Engineer: The surface in question is a patch built mostly of loops, plus a short helical stretch near the end of the chain. It belongs to an SMP-30/gluconolactonase/LRE family protein from Bacteroidota, and the binder is a 64-residue minibinder.

Target sequence: MKKLLFALFLISGTFACSDDDNDMDDIEVEQETYAIPGDTFYPEGIAFHQKSGDFFTGSTTNGDIVRVDAEDGDVTLFASGSQQNRAAATGMKIDPKDRLWVCGGASNTIQVLDIRGMLIKSWNTSTLFGSGFINDCVYDNTHIYFTDSNVQKIYRTNVTLDAPDEMEEWLTFTNSEIPYATGINANGIVNTPDNKYLIMVVSNSGKLYRIDKASKAIQEIALDAPVTAGDGLYLNGNVLYVSRNATNQIFPVTLNNEYTQGTLGAGFGTNLLFNTTLDKAGNYFLVVNGQLNRRVTNNPVLPFTVSRVAIP

Starting binder: MSDEHGHLLQGLSAEEFKSFLKKYNERHGTNLTEDEFFDKFVEYSKKSKVFDVKEAYKEFVEED

A model of the two together, with the target as the first chain:
């Protein structure tokens, strides 16, 4: 009813409007900004659910996850951080089994929830492997991989099993391969379309690394300029979109076919505010205005928002 | 301070940052504002060998 009334209102003066207009546009991303409730929410992660037209984002301060209708901006609490022992939510992804995977930042949790928000499994990497910072994740056809911003490791587990497997330390690297320094290091991560590589940004250095999943070989991607403060990533074809939080913009990086070289393009996005992560919804990015630089002084611009950003 | 150094604030709560500032001022006999303390930490971070931001702040507060 609401969609039909809204569509009819936009197509004023005709009763020949069919559902095909809305059905052919699988995704109704209709707001320029989405208000996220909570005066201390400080969102970081985002995942767009194609089947429902909703997106999820989570609080870095209390681990709550909200579900937002991208058509009308209606917000519901999807999962309580306190009830599920999730002190923070950072990067997140929806897997092919319709489950939400959630990184826990400094709490060192990794969790998977079903599409109703029920906890399927929780790991704590500080208990398993030592204290770190679980920042972001990406899946391929068989595994989901997790970045750690403080520890030079990538963790993974199987993504195809109904009952999740044990978490493993999949890759350990050194400063000679991927240098870390004080601050946020490994952050966003993507899988290449050929399923051969992971691409990971290090926020501190603004460098991108290609990781061969079969050999574990690590190669710095040669860039003409660094993507310093790179946070979330989205790869569309050979264009890697980098949300650079401290710049308040998103930057395209055009990669060669081997993912060994890239060219930094012009930043885009308006009215972004320490933008953390992004996901594609139809012809737009949904971009989280996390304001994490304002969290320490508790001086946010309220409400927190997710921005709809046209992809140039 | 619009800030190229925002990565040195990520991973801290407001309570933790205020606690580090209070401890620094107490130990060093200073009365730094949040901005002044952060600016000093930025300079310290360039020589720190610790990746974890919280541990780097702890190291900085305890520096002689």
């Amino acid at each position: 009813m609401k969609k039909l009334l809204f569509a009819l209102f936009l197509i004023s003066g005709t009763f020949a409007c069919s559902d095909d207009d809305n059905d052919m546009d699988d995704i109704e991303v209709e707001q320029e900004t989405y208000a996220i409730p909570g005066d201390t929410f400080y969102p970081e992660g985002i995942a767009f659910h194609q089947k429902s037209g909703d997106f999820f984002t989570g609080s870095t301060t209390n681990g709550d996850i909200v579900r937002v209708d991208a058509e009308d901006g209606d917000v519901t609490l999807f999962a309580s951080g306190s009830q599920q022992n999730r002190a923070a939510a950072t990067g997140m992804k929806i897997d092919p089994k319709d489950r939400l995977w959630v990184c826990g930042g400094a709490s060192n949790t990794i969790q998977v929830l079903d599409i109703r928000g029920m906890l399927i499994k929780s790991w704590n990497t500080s208990t398993l492997f030592g204290s770190g910072f679980i920042n972001d994740c990406v899946y391929d056809n068989t595994h989901i991989y997790f970045t750690d911003s403080n520890v030079q490791k990538i963790y993974r587990t199987n993504v195809t099993l109904d009952a999740p497997d044990e978490m493993e330390e999949w890759l350990t690297f050194t400063n000679s391969e991927i240098p870390y320094a004080t601050g946020i290091n490994a952050n966003g991560i993507v899988n290449t379309p050929d399923n051969k590589y992971l691409i990971m940004v290090v926020s501190n250095s603004g460098k991108l690394y290609r990781i061969d999943k079969a050999s574990k070989a690590i190669q710095e991607i040669a860039l003409d300029a660094p993507v310093t403060a790179g946070d979330g990533l989205y790869l569309n074809g050979n264009v890697l979109y980098v949300s650079r939080n401290a710049t308040n913009q998103i930057f395209p990086v055009t990669l060669n076919n081997e993912y060994t070289q890239g060219t930094l393009g012009a930043g885009f996005g308006t009215n972004l505010l320490f933008n953390t992560t992004l996901d594609k919804a139809g012809n737009y990015f949904l971009v989280v205005n996390g304001q994490l630089n304002r969290r320490v002084t508790n001086n946010p611009v309220l409400p927190f928002t997710v921005s709809r950003v046209a992809i140039p | 301070m619009s800030d190229e150094h925002g990565h040195l604030l990520q991973g801290l709560s407001a309570e933790e940052f205020k606690s580090f500032l209070k401890k620094y001022n107490e130990r060093h006999g200073t009365n730094l504002t949040e901005d002044e303390f952060f600016d000093k930490f930025v300079e310290y971070s360039k020589k720190s060998k610790v990746f974890d931001v919280k541990e780097a702040y702890k190291e900085f507060v305890e520096e002689d």

What does the binder meet there?

Analyst: The target offers nonpolar side chains (Ile184, Phe274, Leu292, Val296), polar ones (Asn150, Asn204, Asn293), a positive charge at Arg295, and exposed backbone around Thr182 and Gly183. The binder answers with its first helix, the loop after it, the start of its second helix, and a later loop around Phe51. Both the complexes and the binding outcomes here are computed predictions, not measurements.

Engineer: The first round is L8F + L9Y + E34K + F51Y. What did the old residues do?

Analyst: In the binder's first helix, Leu8 packs against target Thr182 and Leu9 against target Val296. Glu34, in helix 3, only grazes target Thr297. Phe51 covers target Gln152, Tyr180 and Ala181, and its backbone hydrogen-bonds with that of Gly183. The combination is less likely to bind, by the model, so the start remains the incumbent. No reliable placement emerges, so there are no new contacts to read. Added bulk at 8 and 9 may crowd the surface, but the four mutations can't be separated.

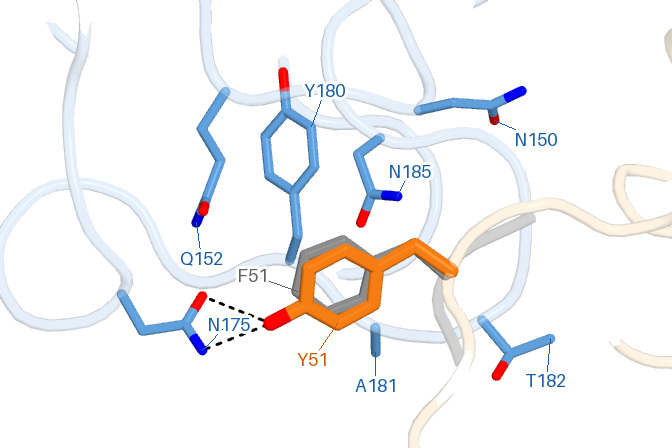
Binder mutation F51Y beside target residues Asn150, Tyr180, Ala181 and Thr182, with the old side chain gray, the new one orange and the target's residues blue. Dashes in these pictures mark polar contacts in a single prediction; the description keeps to bonds found in a majority of the models.

Engineer: Next, Q10K + A14R + F51A + K54R, on the same incumbent?

Analyst: Binder Gln10, in the loop after helix 1, lies against target Ile184, Phe274 and Leu292. Ala14, in helix 2, touches Val296, Phe51 is as before, and Lys54 lightly meets target Ala106. The model rates this set less likely to bind, and the incumbent stays. The pose is again unreliable. One plausible factor is charge at 10 and 14, where the target is largely nonpolar, though the smaller Ala51 could matter too.

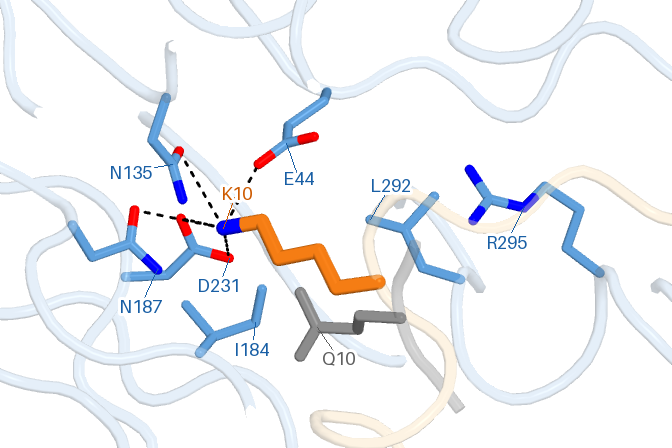
Binder mutation Q10K near target residues Ile184, Leu292 and Arg295.

Engineer: And L12F + V50E + K54E + A56Q?

Analyst: Binder Leu12 and Val50 sit in loops, and their backbones hydrogen-bond to target Arg295 and Thr182. Lys54 and Ala56, in helix 4, make only slight contact with Ala106 and Thr182. By the model, this version is less likely to bind and is not carried forward. It has no dependable pose. New side chains need not remove backbone hydrogen bonds, so the contacts don't explain the loss.

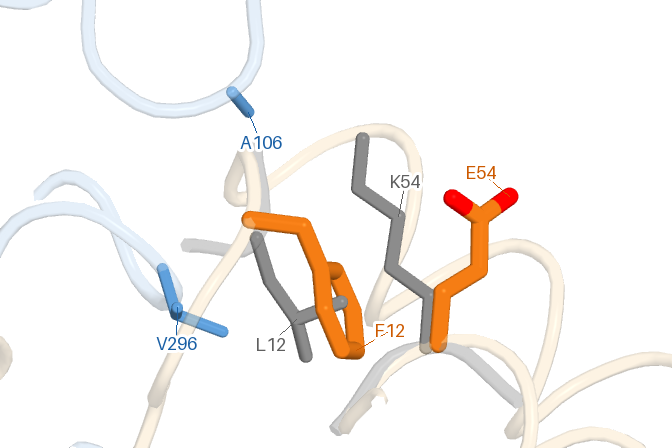
Binder mutations L12F and K54E, laid onto the earlier design's pose, with target residues Ala106 and Val296.

Engineer: What about L9K + F17Q?

Analyst: Leu9 in helix 1 and Phe17 in helix 2 both pack on target Val296. With both replaced, the binder is less likely to bind, by the model; the incumbent is unchanged. No trustworthy contacts replace the old ones. The likely reason is that a charged and a polar side chain make poor partners for a valine.

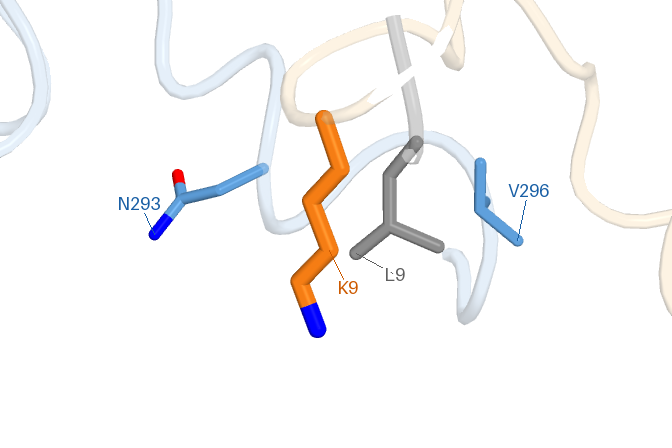
Binder mutation L9K, laid onto the earlier design's pose, near target residues Asn293 and Val296.

Engineer: Now a single mutation, Q10F.

Analyst: Gln10 still lies against target Ile184, Phe274 and Leu292. On its own, Q10F is less likely to bind in this background, by the model, and is set aside. The predicted pose is not dependable. An aromatic ring would seem to suit those nonpolar neighbors, so the contacts give no explanation.

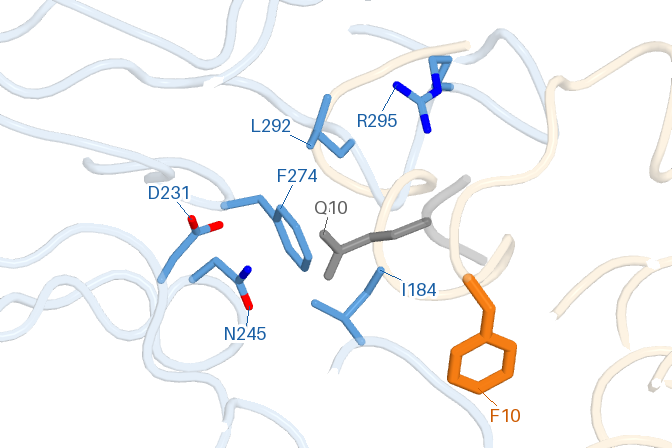
Binder mutation Q10F, laid onto the earlier design's pose, near target residues Ile184, Phe274 and Leu292.

Engineer: Then H7K + L8Y + L12K + A14L?

Analyst: Binder His7, in helix 1, hydrogen-bonds to target Asn204. Leu8 packs on Thr182, Leu12 offers its backbone to Arg295, and Ala14 touches Val296. The set is less likely to bind, by the model, leaving the incumbent in place. There is no firm pose to inspect. Lys12 may bring positive charge toward positive Arg295, but nothing isolates that effect.

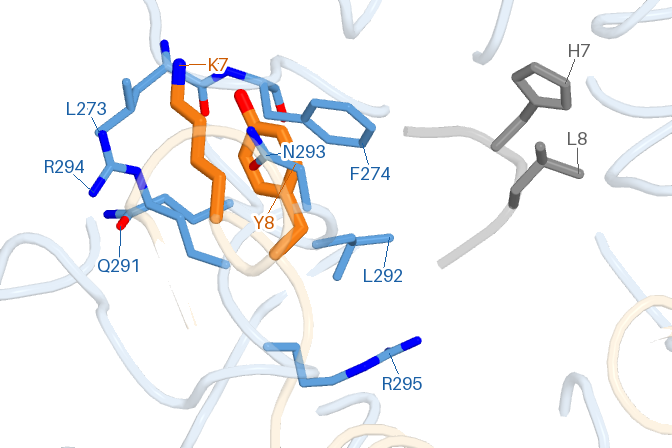
Binder mutations H7K and L8Y, laid onto the earlier design's pose, near target residues Phe274, Leu292 and Asn293.

Engineer: Next is F51V alone.

Analyst: Phe51 packs on target Gln152, Tyr180 and Ala181 and shares a backbone hydrogen bond with Gly183. Changing it to valine makes the design more likely to bind, by the model, so F51V is carried forward. Val51 keeps Tyr180, Ala181 and the backbone bond, trading Gln152 for Asn150. Elsewhere, binder Leu9 gains target Asn293, while His7 loses its bond to Asn204. A smaller nonpolar side chain probably fits this spot with less crowding.

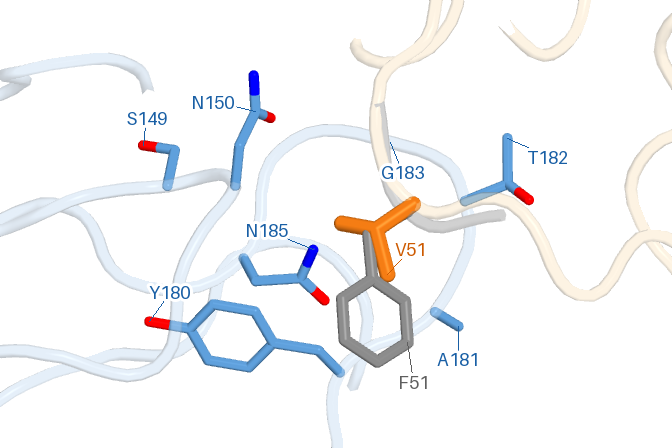
Binder mutation F51V beside target residues Asn150, Tyr180, Ala181 and Gly183.

Engineer: On that incumbent, M1L + Q10E + V51K + D52G?

Analyst: Binder Met1 packs on target Thr297, Gln10 on Ile184, Phe274 and Leu292, and Val51 on Asn150, Tyr180 and Ala181. Neighboring Asp52 hydrogen-bonds to Asn150. This group is far less likely to bind, by the model, and is dropped. It yields no reliable pose. Glycine has no side chain to replace Asp52's hydrogen bond, which may contribute, but the other three changes came with it.

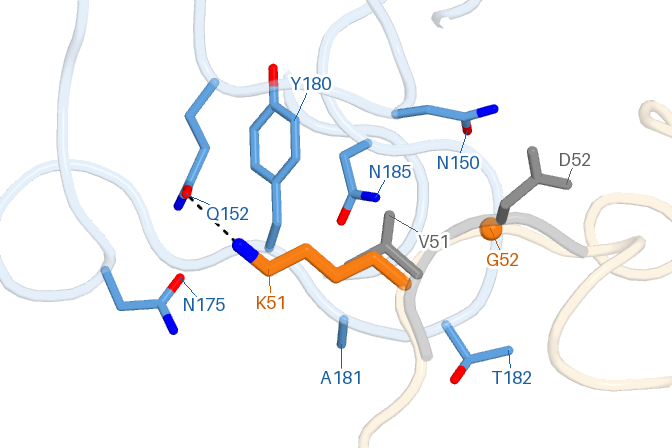
Binder mutations V51K and D52G near target residues Asn150, Tyr180 and Ala181.

Engineer: And G11D by itself?

Analyst: Gly11, in the loop after helix 1, only brushes target Phe133 and Arg295. The mutant is less likely to bind, by the model, and the incumbent holds. No confident arrangement is found. Negative charge near Arg295 might have been expected to help, so the contacts leave this result unexplained.

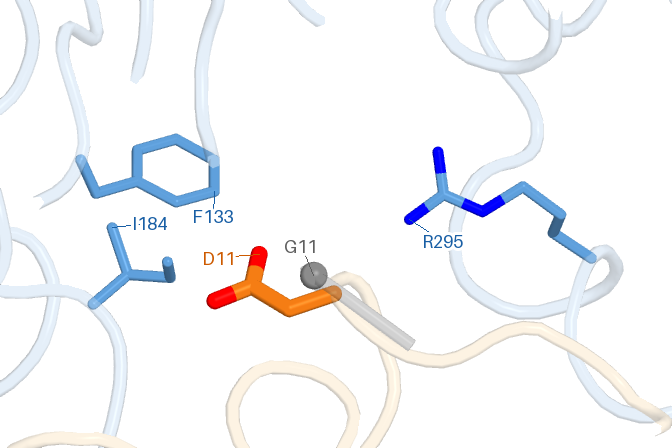
Binder mutation G11D near target residues Phe133, Ile184 and Arg295.

Engineer: What of G6A + L9V?

Analyst: Gly6, in helix 1, lightly touches target Phe274 and Asn293; Leu9 packs on Asn293 and Val296. Together the mutations make the binder far more likely to bind, by the model, and both are carried forward. Ala6 now packs on Phe274 and Asn293, while Val9 keeps only Val296. Binder His7 gains a hydrogen bond to the backbone of Ile184, and Glu34 packs on Thr297. Ala6's small nonpolar addition may help, but the pair was not split.

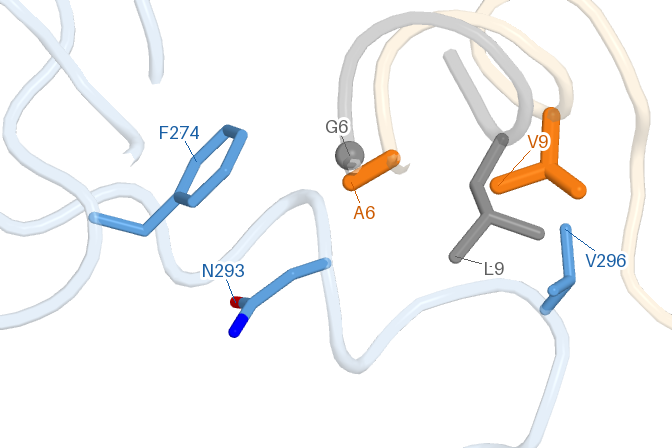
Binder mutations G6A and L9V near target residues Phe274, Asn293 and Val296.

Engineer: Next, A6Y + Q10I + L21H + V51P.

Analyst: Ala6 and Val51 make the contacts just described. Gln10 now packs on target Ile184 and Leu292, and Leu21, in helix 2, has no steady target contact. The result is far less likely to bind, by the model, so the incumbent stays. Here the pose can be read: Tyr6 reaches Ala229, Ala246 and Phe274, Ile10 adds Phe274, and Pro51 loses Ala181 but keeps the backbone bond to Gly183. Binder Asp3 loses Ala246, and His7 loses Ile184. Tyr6's bulk may disturb these neighbors, though that is only one of four changes.

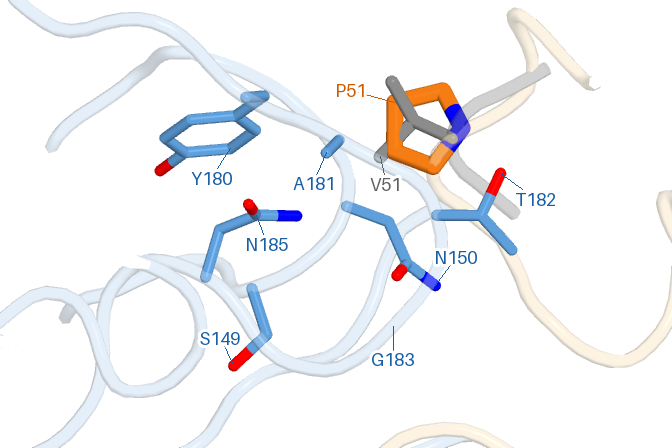
Binder mutation V51P, from the four-mutation variant, near target residues Asn150, Tyr180, Ala181 and Gly183.

Engineer: And H7P + V51P?

Analyst: In the incumbent, His7 contacts target Ile184 and Asn204, and its side chain hydrogen-bonds to the backbone of Ile184. Val51 is unchanged. The double mutant is far less likely to bind, by the model, and is rejected. No solid pose remains. Proline's side chain cannot make histidine's hydrogen bond, a probable part of the loss, but V51P is present too.

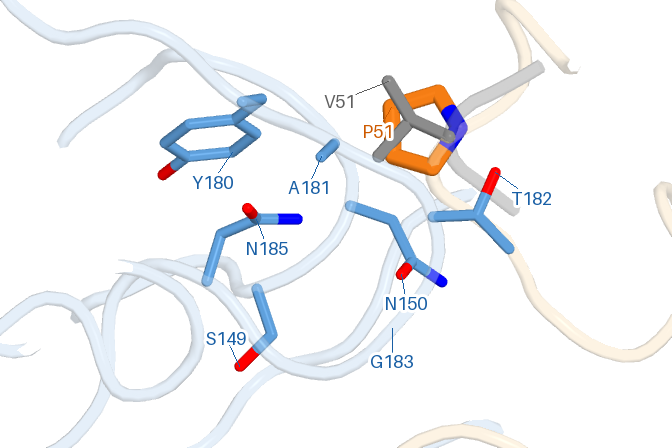
Binder mutation V51P, from the double mutant, near target residues Asn150, Tyr180, Ala181 and Gly183.

Engineer: Then D3I + L12Y + F17Y + V51L.

Analyst: Binder Asp3, in helix 1, packs on target Ala246 and hydrogen-bonds to Asn293. Leu12 slightly touches Arg295 and Val296, Phe17 packs on Val296, and Val51 holds its usual place. This set is far less likely to bind, by the model; nothing is carried forward. The pose is too uncertain for new contacts. Isoleucine cannot replace Asp3's side-chain hydrogen bond, which may matter, but no single change can be blamed.

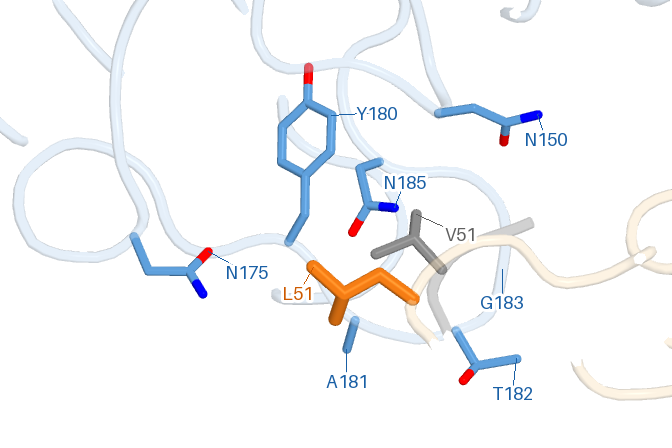
Binder mutation V51L, laid onto the earlier design's pose, near target residues Asn150, Tyr180, Ala181 and Gly183.

Engineer: What about D3E + E4M + S13P + A56N?

Analyst: Asp3 has the same role. Glu4, Ser13 and Ala56 make only slight contact with target Ala246, Val296 and Thr182. The combination is far less likely to bind, by the model, so the incumbent remains. It gives no dependable pose. Glutamate keeps the negative charge at 3, and the contacts don't show which change does the damage.

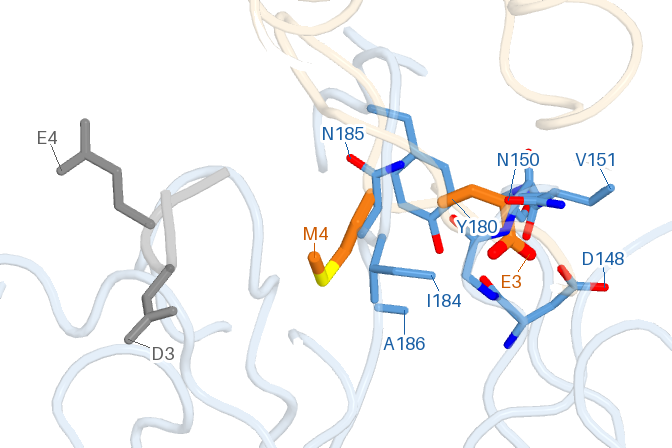
Binder mutations D3E and E4M, laid onto the earlier design's pose, near target residues Asn150, Tyr180 and Ile184.

Engineer: Now A14P alone.

Analyst: Ala14, in helix 2, packs on target Val296. The proline version is about as likely to bind, by the model, and the incumbent keeps Ala14. Pro14 still packs on Val296, a fitting contact since both side chains are nonpolar.

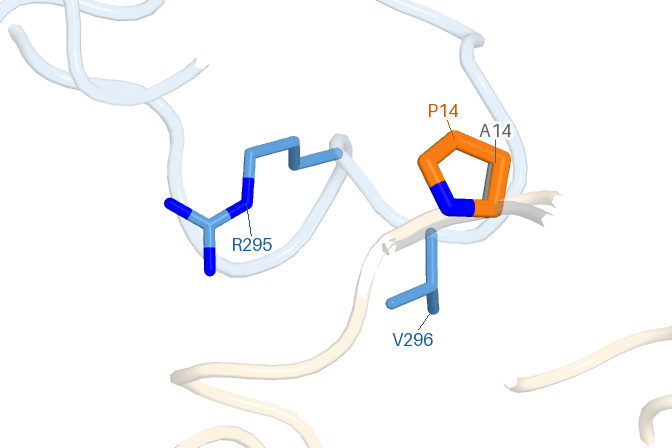
Binder mutation A14P near target residues Arg295 and Val296.

Engineer: And S2K + V9L + Q10F + A14P, together?

Analyst: Ser2 has no steady target contact. Val9 and Ala14 pack on target Val296, and Gln10 on Ile184 and Leu292. This set is more likely to bind, by the model, and all four mutations are carried forward. Leu9 and Pro14 keep Val296, Phe10 adds Phe274, and Lys2 still touches nothing steadily. Met1 shifts from Val296 to Thr297, while Glu34 loses Thr297. Phe10's aromatic, nonpolar contact is a likely contributor, but the set does not isolate it, and Q10F alone fared worse in the starting design.

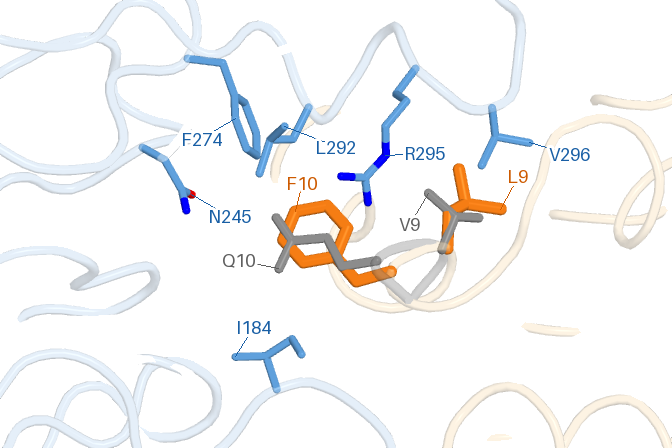
Binder mutations V9L and Q10F near target residues Ile184, Phe274, Leu292 and Val296.

Engineer: Next, D3A + L9N + F10L + F41L.

Analyst: Asp3 packs on target Ala246, Phe274 and Asn293 and hydrogen-bonds to Asn293. Leu9 packs on Val296, Phe10 on Ile184, Phe274 and Leu292, and Phe41, in helix 3, grazes Thr182. The variant is far less likely to bind, by the model, and is not kept. Its pose is unreliable. Losing Asp3's hydrogen bond and putting polar asparagine against Val296 are both plausible causes, not separable ones.

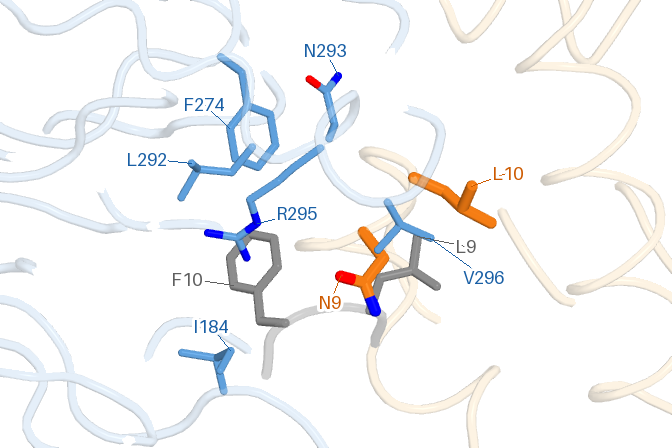
Binder mutations L9N and F10L near target residues Ile184, Phe274, Leu292 and Val296.

Engineer: Which design stands at the end?

Analyst: The incumbent from the S2K + V9L + Q10F + A14P round is the overall best, and far more likely to bind than the start, by the model. Relative to the start it carries S2K, G6A, Q10F, A14P and F51V; position 9 is leucine again.

Final binder: MKDEHAHLLFGLSPEEFKSFLKKYNERHGTNLTEDEFFDKFVEYSKKSKVVDVKEAYKEFVEED

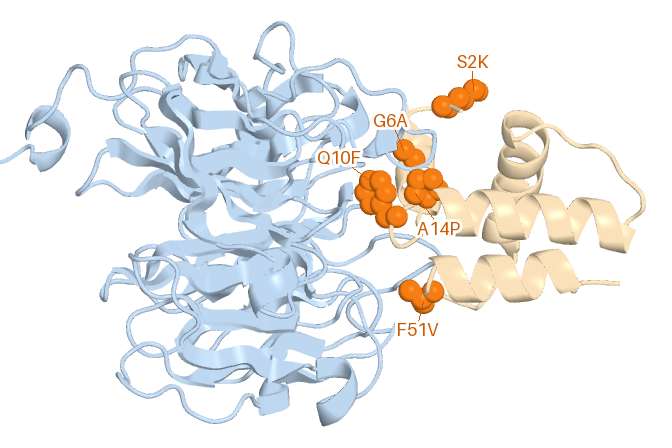
The whole final complex, with the target pale blue, the binder pale orange, and side chains that differ from the start as orange spheres.

Engineer: So what does this target want from a binder?

Analyst: The predictions favor nonpolar side chains at binder positions 9, 14 and 17, facing target Val296. Leucine and valine both appear at 9 in improved designs, and 14 tolerates alanine or proline. Polar or charged replacements at these positions appear only in losing sets.

At 51, a compact valine is the best-supported choice: F51V helped alone, while the lysine, proline and leucine sets all lost ground. Position 6 seems to favor small alanine over tyrosine, and 10 can take phenylalanine, but only in the later background. Asp3, His7 and Asp52 are worth keeping for their polar contacts with Asn293, the backbone of Ile184, and Asn150. Every set that changed them fared worse, though always alongside other mutations. Val50's backbone bond to Thr182 also deserves protection.

What to avoid is charge against the nonpolar patch, bulk at 6, and aspartate at 11, which lost on its own for reasons the contacts don't show.